Target, a bacterial GIY-YIG domain-containing protein: MENWTLTWTKLTPLEKKSVEALPNDLPGVYRLSYKAEDGNYYVFYVGKAEDINVRLSQHLSPNEDNVCIKNYISTKSCFFRYAKITESYIRDAAEKQMYKQHEPTCNDKEPDGRDDVKVNLT

Starting design, a 69-residue minibinder: QNLDIDPEQAARMSIEELYVFRRRVRMRMDDLRMSNPSSPATQAELARLLEALRILRAAIQRKKAALKQ

This is the structural model for those sequences.
């Protein structure tokens, strides 16, 4: 059993200028959330990428294929957090575990990931 | 729309149908959280939707377990 601890960034507005400020070639996992009227943040999407800058830019573009993500970004005040993960198999495990923890609205089905890799999502 | 569900209804649904229904339940919950989350009517509906999620989660787990057999 492998164990990994992630370092999460602070909650950041999901908008073009914030995403453009990200480093290039940033592999990892991320969560998208919206700020509700009660002041809490609720996760609506979890994902992984070889380059988080590119992936978040795609979510913000008119070409975003996920209608649920596009809808949430256009109608809600949205934010993101990410964690750098260099190794692809660790990103897969983290994505699966985030999906199970958050049951996010805009993800379709559970991602594949190794069960012998445990990622601390806190 | 009617987002109530019981375990027998859920058991009759395919895994794909369960995921679609779960998304509809989740979307309604998110909408309620964007409106008036402190009202008693909103809290009562959120409680019913949370129960629907528990039923859906159990049904999804059963479908996934059956696929492994």
């Amino acid at each position: 059993m492998e164990n990994w601890t992630l370092t999460w960034t602070k909650l950041t507005p999901l908008e073009k200028k914030s995403v453009e400020a990200l480093p290039n070639d940033l592999p990892g996992v991320y969560r998208l959330s919206y700020k509700a009227e009660d002041g809490n943040y609720y996760v609506f999407y979890v994902g992984k990428a070889e380059d988080i800058n590119v992936r978040l830019s795609q979510h913000l573009s008119p070409n975003e294929d996920n209608v649920c993500i596009k809808n949430y970004i256009s109608t809600k005040s949205c934010f993101f957090r990410y964690a750098k993960i260099t190794e692809s198999y660790i990103r897969d495990a983290a994505e699966k575990q985030m999906y199970k923890q958050h049951e996010p609205t805009c993800n379709d089905k559970e991602p594949d990931g190794r069960d012998d890799v445990k990622v601390n999502l806190t | 729309q009617n987002l109530d569900i019981d375990p027998e209804q859920a058991a009759r649904m395919s895994i794909e149908e369960l995921y679609v229904f779960r998304r509809r339940v989740r979307m309604r919950m998110d909408d309620l959280r964007m409106s008036n989350p402190s009202s008693p009517a909103t809290q009562a509906e959120l409680a019913r939707l949370l129960e629907a999620l528990r039923i859906l989660r159990a049904a999804i787990q059963r479908k996934k377990a059956a696929l492994k057999q």

The site on the target includes strand residues Y34 and Y42, helix residues Y72 and Y99, and loop residues E37, D38, K76 and much of the stretch from E103 to E110. The binder meets it mainly with helix 2, assisted by the following loop and helix 3. All structures and outcomes here are computed predictions, not measurements. Mutations always refer to the binder, and each trial is compared with the parent sequence, the best design up to that point.

## Trial 1

S35P/R57A ranks far lower than the starting design. In the parent, helix 3 residue R57 forms a salt bridge with target E103, while S35 in helix 2 only grazes target E37. The variant has no reliable predicted placement. Alanine cannot keep the bridge and proline may distort the helix, so either could be responsible.

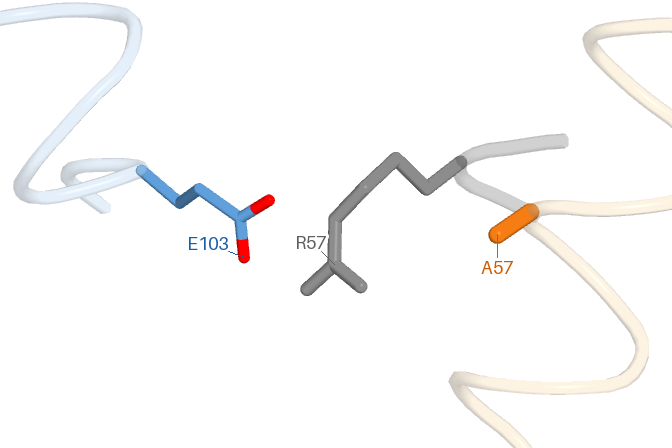
R57A near target E103, with the old side chain in gray, the new one in orange and target residues in blue. The close-ups each come from a single predicted structure, whose polar contacts are dashed; only those that persist from model to model count as bonds in the text.

## Trial 2

R24M/M27E outperforms the parent in silico. Both positions lie in helix 2: residue 24 has no lasting target contact in either form, and E27 rests against target T105 as methionine did. Nearby, binder R22 gains a hydrogen bond to the target's N107 backbone and binder Y19 gains contact with target D108, while binder R23 loses its bond to the target's T105 backbone. The benefit may therefore be indirect. Both mutations enter the parent sequence.

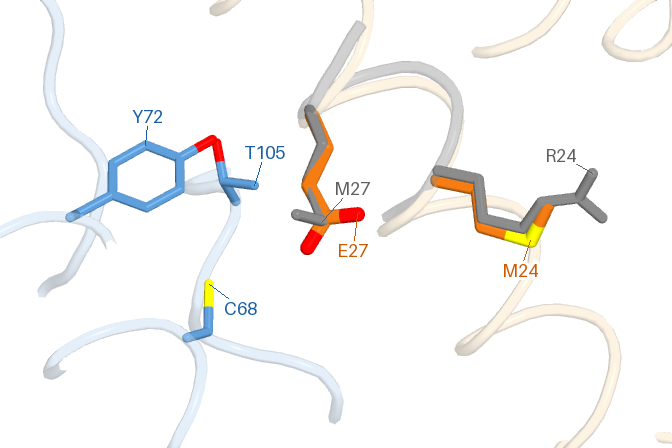
M27E and R24M, with target C68, Y72 and T105.

## Trial 3

R23K/R26H/D30L/R33K is predicted to be severely damaging. These helix 2 residues span the parent interface: R23 pairs with target D108, R26 hydrogen-bonds to the target's E103 backbone, D30 bonds to target Y34, Y72 and T105, and R33 lies against target Y42. No convincing complex is modelled. Leucine cannot replace the aspartate's hydrogen bonds, although the arginine replacements could matter as much.

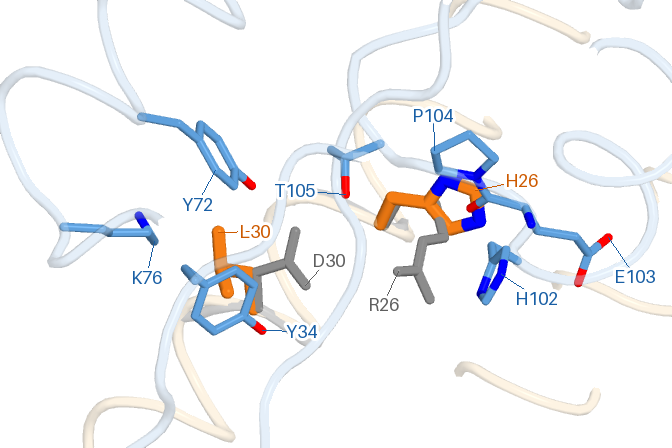
R26H and D30L overlaid on the parent's pose, with target residues including Y34, Y72, E103 and T105.

## Trial 4

The predicted effect of Y19R/S39A is strongly negative. Y19 in helix 2 lies against target D108 and K109; arginine keeps only the K109 contact and brings positive charges together. Loop position 39 stays clear of the target. Binder R22 trades its hydrogen bonds to the target's E103 and P104 backbone for bonding to the D108 backbone, and binder D31 gains a salt bridge with target K76. The shift of R22 may contribute, but neither mutation is isolated.

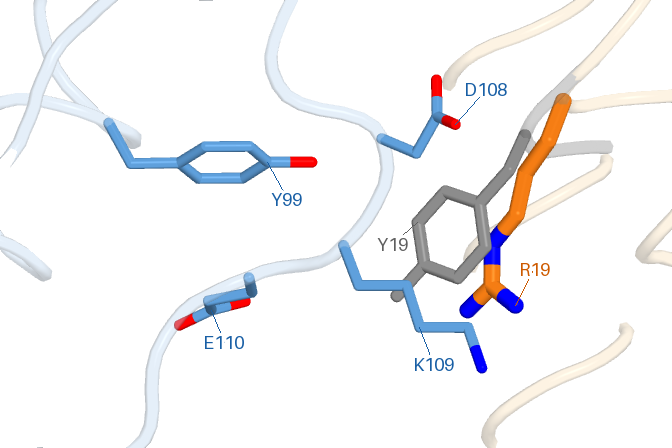
Y19R beside target Y99, D108, K109 and E110.

## Trial 5

R22H/D30S/R33Q/R57V underperforms by a wide margin in silico. Parent R22 reaches the backbone of target E103, P104 and N107, an arrangement suited to arginine's long, hydrogen-bond-donating side chain. Histidine is shorter, serine may fall short of D30's tyrosine partners, glutamine offers target Y42 less surface, and valine cannot pair with target E103. The variant's position on the target is uncertain, and these possible costs cannot be separated.

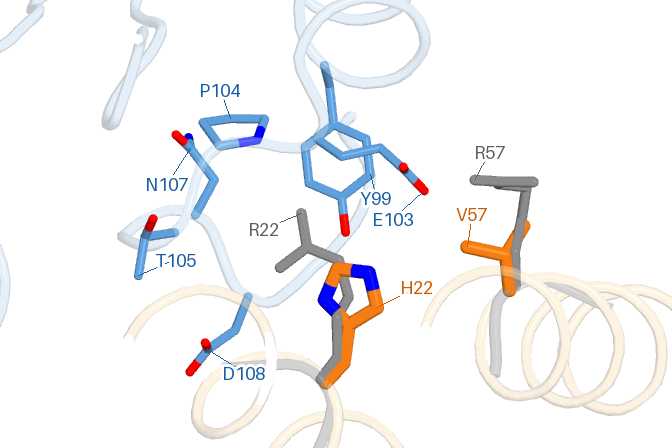
R22H and R57V overlaid on the parent's pose, with target residues including E103, P104 and N107.

## Trial 6

R26A/E27F/R33F/P37V is predicted to destabilize the complex greatly. In the parent, R26 and E27 both contact target T105, R33 covers target Y42, and loop residue P37 sits against target E37 and D38. No dependable binding mode emerges. Alanine removes the side chain that reaches the target's E103 backbone, while the phenylalanines and the loss of proline's rigidity may disturb the fit.

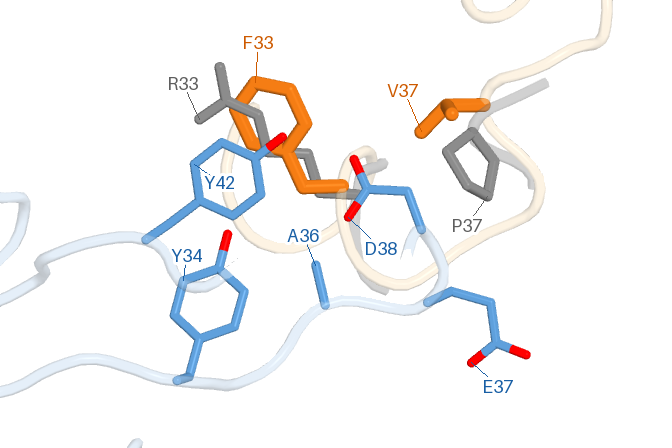
R33F and P37V overlaid on the parent's pose, with target Y34, A36, E37, D38 and Y42.

## Trial 7

R22Q/D30A/M34S/P37E ranks well below the parent. It alters the backbone-binding R22, removes the carboxylate of D30, and shortens binder M34, which leans on target Y34 and K76. It also puts a glutamate where the parent meets the acidic target pair E37 and D38. Lost contacts and charge repulsion are plausible causes, but the variant cannot be placed with any certainty.

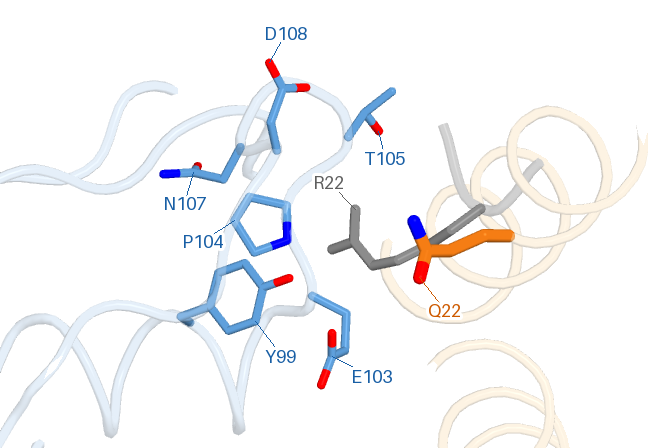
R22Q, with target Y99, E103, P104, T105, N107 and D108.

## Trial 8

For R22P/R57N, the predicted effect is sharply negative. Both arginines engage target E103 in the parent, R22 at its backbone and R57 at its side chain. Proline donates no hydrogen bond and may kink helix 2, and neutral asparagine cannot form a salt bridge. Losing this grip could explain why no clear pose is found.

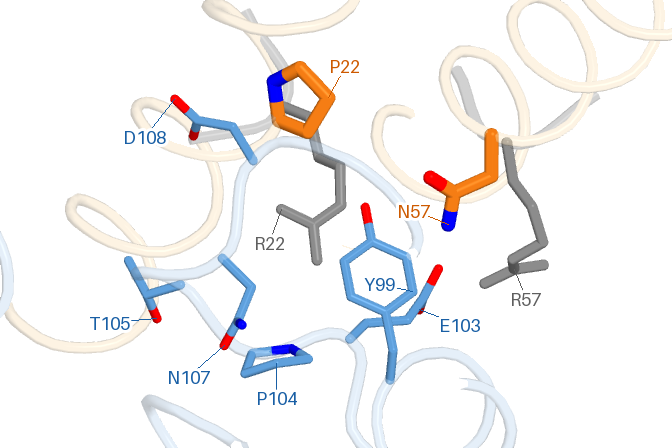
R22P and R57N overlaid on the parent's pose, with target residues including E103, P104 and N107.

## Trial 9

R22V/R23T/D30Q/D31N underperforms in silico. The binder adopts a different pose, in which V22 touches target T105, T23 hydrogen-bonds to target Y72, Q30 rests on target Y42, and N31, previously at the fringe of target K76, bonds to target D38. These contacts apparently do not compensate for the original hydrogen bonds of R22 and D30 and the salt bridge of R23.

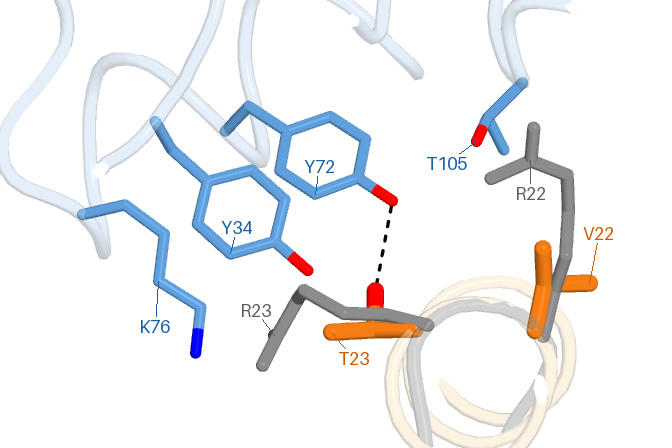
R22V and R23T with the old binder overlaid on the new pose, near target Y34, Y72, K76 and T105.

## Trial 10

Q9E/Y19E/M24R/S38Q ranks lower than the parent. Glutamate at 19 only brushes target D108 and K109, where tyrosine fitted closely, and binder R22 loses its packing against target E103. Positions 9 (helix 1) and 24 remain away from the target, and loop residue Q38 just reaches target D38. Reduced contact at 19 may contribute, despite a charge that would seem to suit K109.

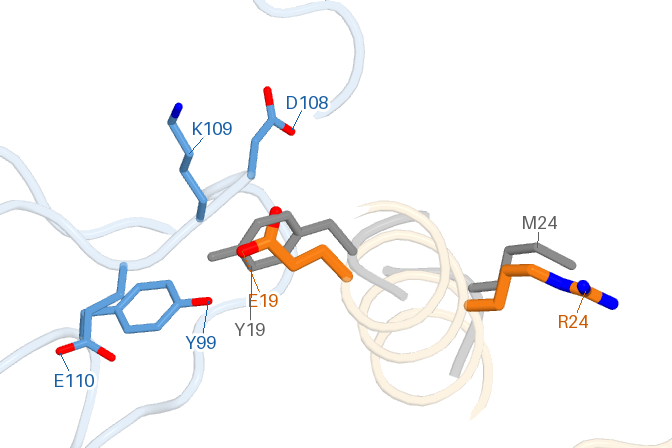
Y19E and M24R, with target Y99, D108, K109 and E110.

## Trial 11

Y19N/D30V/R33I/R57N is predicted to be highly damaging. Asparagines replace the ring that meets target K109 and the charge that pairs with target E103. Valine cannot hydrogen-bond to target Y34, Y72 or T105, and isoleucine may cover target Y42 less well than arginine. The modelled complex is too uncertain to show which loss dominates.

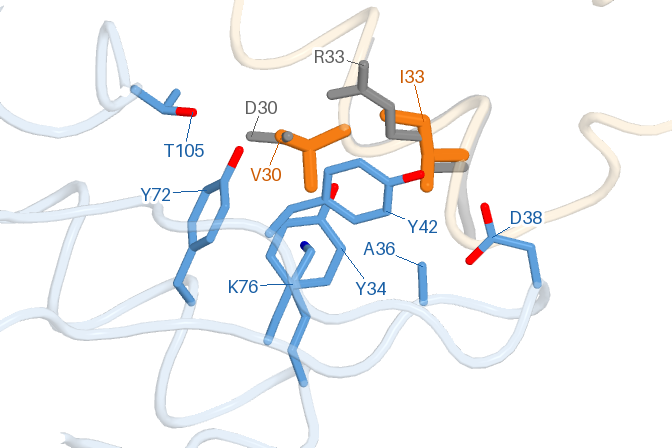
R33I and D30V overlaid on the parent's pose, with target residues including Y34, Y42, Y72 and T105.

## Trial 12

The reversion E27M has a negative predicted effect. Either side chain contacts target T105. With methionine, binder R22 leaves target E103 and bonds to target Y99, and binder Y19 loses target D108, although binder R23 and D31 gain polar contacts with target T105 and K76, respectively. This single change shows that glutamate is favored when M24 is present, perhaps through an indirect influence on R22.

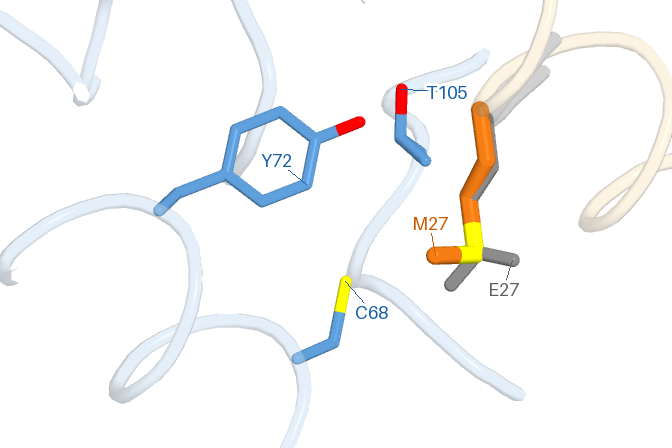
E27M, with target C68, Y72 and T105.

## Trial 13

T42A is predicted to be advantageous. This helix 3 position makes no persistent target contact before or after. Binder Q61 gains a hydrogen bond to target E110, while binder R22 and P37 lose packing against target E103 and D38, respectively. Alanine suits helices better than threonine does and may steady helix 3, but no direct contact explains the gain. A42 is carried forward.

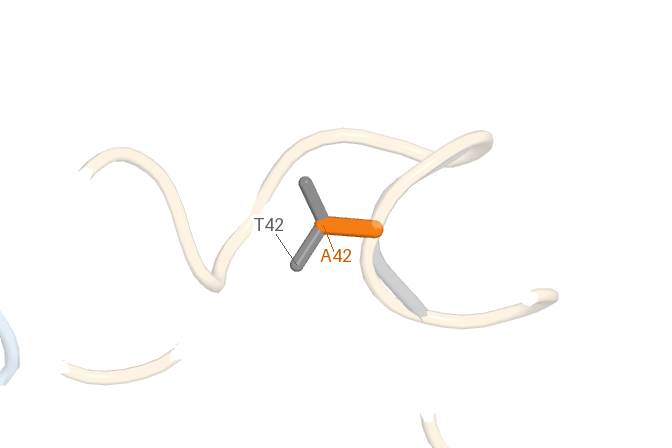
T42A, with no target residue close enough to be drawn.

## Trial 14

Y19R/S38K/K63A/L67Q ranks higher than the parent. As in trial 4, R19 gives up the tyrosine's contact with target D108 and lies against the like-charged target K109, so that proximity cannot by itself explain the earlier result. Here R22 keeps its backbone hydrogen bonds. K38 lightly touches target D38, possibly adding attraction, while positions 63 and 67 in helix 3 stay off the interface. No single mutation can be credited, and all four are retained.

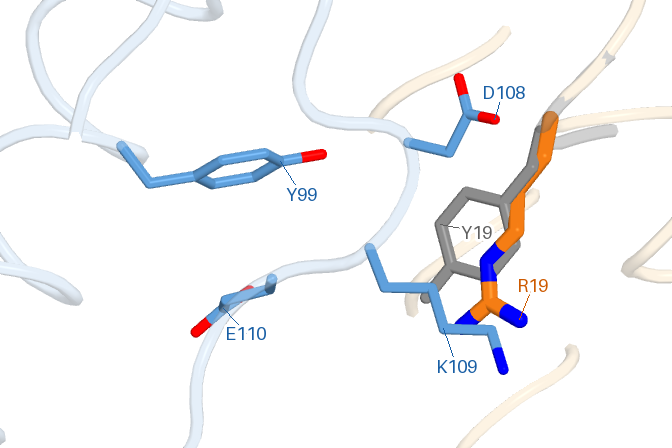
Y19R beside target Y99, D108, K109 and E110.

## Trial 15

R26T/E27D/R33A/K38R is predicted to destabilize the complex severely. Parent E27 and K38 now make only marginal contacts, whereas R26 engages target E103 and T105 and R33 lies on target Y42. R33's main-chain hydrogen bond to target E37 needs no particular side chain, but its packing does. Shortening these arginines is a likely, though unisolated, reason that no trustworthy pose is obtained.

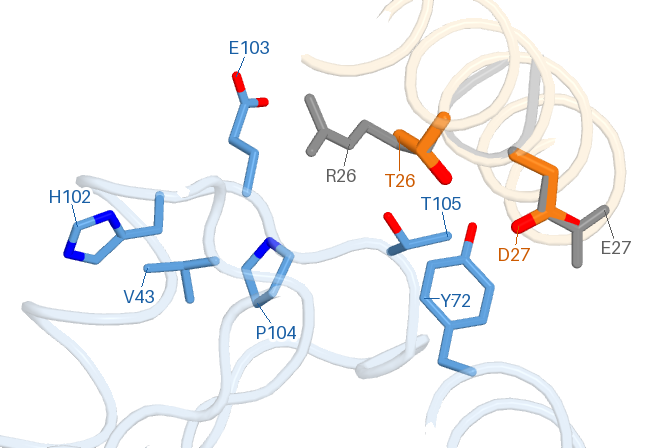
R26T and E27D overlaid on the parent's pose, with target residues including Y72, E103 and T105.

## Trial 16

R23S/Q61E falls far below the parent in the ranking. Serine loses the salt bridge to target D108 and only skims target T105. In helix 3, Q61's hydrogen bond to target E110 gives way to neighboring negative charges. Binder R22 also exchanges the target's P104 backbone for Y99, and binder L53 loses contact with target E103. Both mutations plausibly worsen the match to this acidic loop.

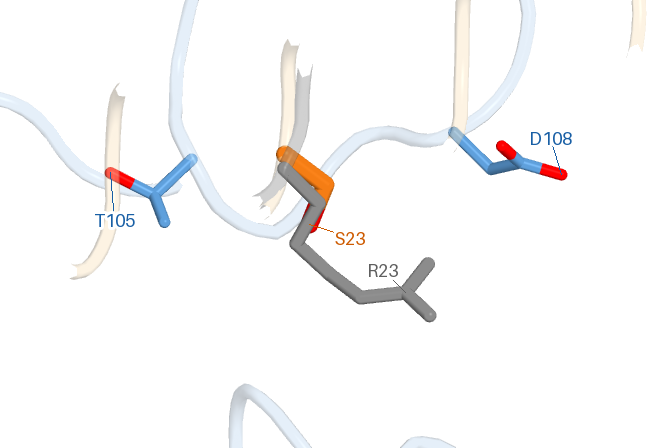
R23S near target T105 and D108.

## Final design

The best design comes from trial 14 and ranks far above the start, with a confidently predicted interface. It carries Y19R/R24M/M27E/S38K/T42A/K63A/L67Q.

Final sequence: QNLDIDPEQAARMSIEELRVFRRMVRERMDDLRMSNPKSPAAQAELARLLEALRILRAAIQRAKAAQKQ

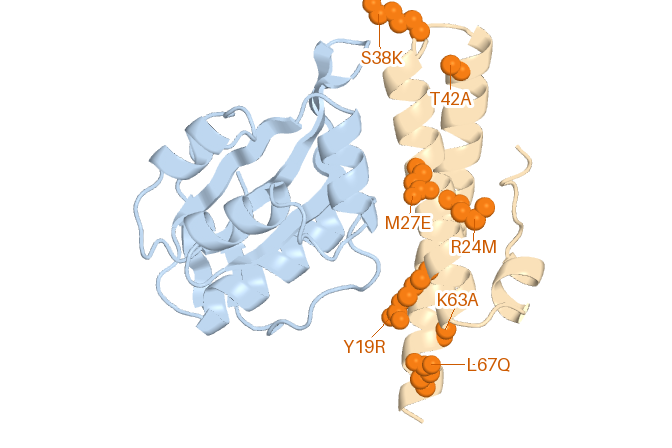
The final complex, with the target in pale blue, the binder in pale orange and side chains that differ from the start as orange spheres.

The predictions favor long, basic side chains facing the target's E103–E110 loop. Binder R22 and R26 donate hydrogen bonds to its backbone, while R23, R57 and K64 pair with target D108, E103 and E110, respectively. Neutral Q61 also bonds to target E110, and L53 adds packing at target E103.

Farther along helix 2, the predictions favor a short carboxylate, D30, among target Y34, Y72 and T105. Beside it, the extended side chains of binder R33 and M34 cover target Y42, Y34 and K76, and binder P37 fits against the target's E37–D38 loop. Most of these positions were changed only in combination, so their individual weights are uncertain.

The individually supported choices are binder E27 over methionine and A42 over threonine, both apparently acting indirectly. Position 19 accommodates tyrosine or, in some contexts, arginine. The predictions argue against shortening the interface arginines, replacing D30, putting proline in helix 2, or adding negative charge next to the target's acidic residues.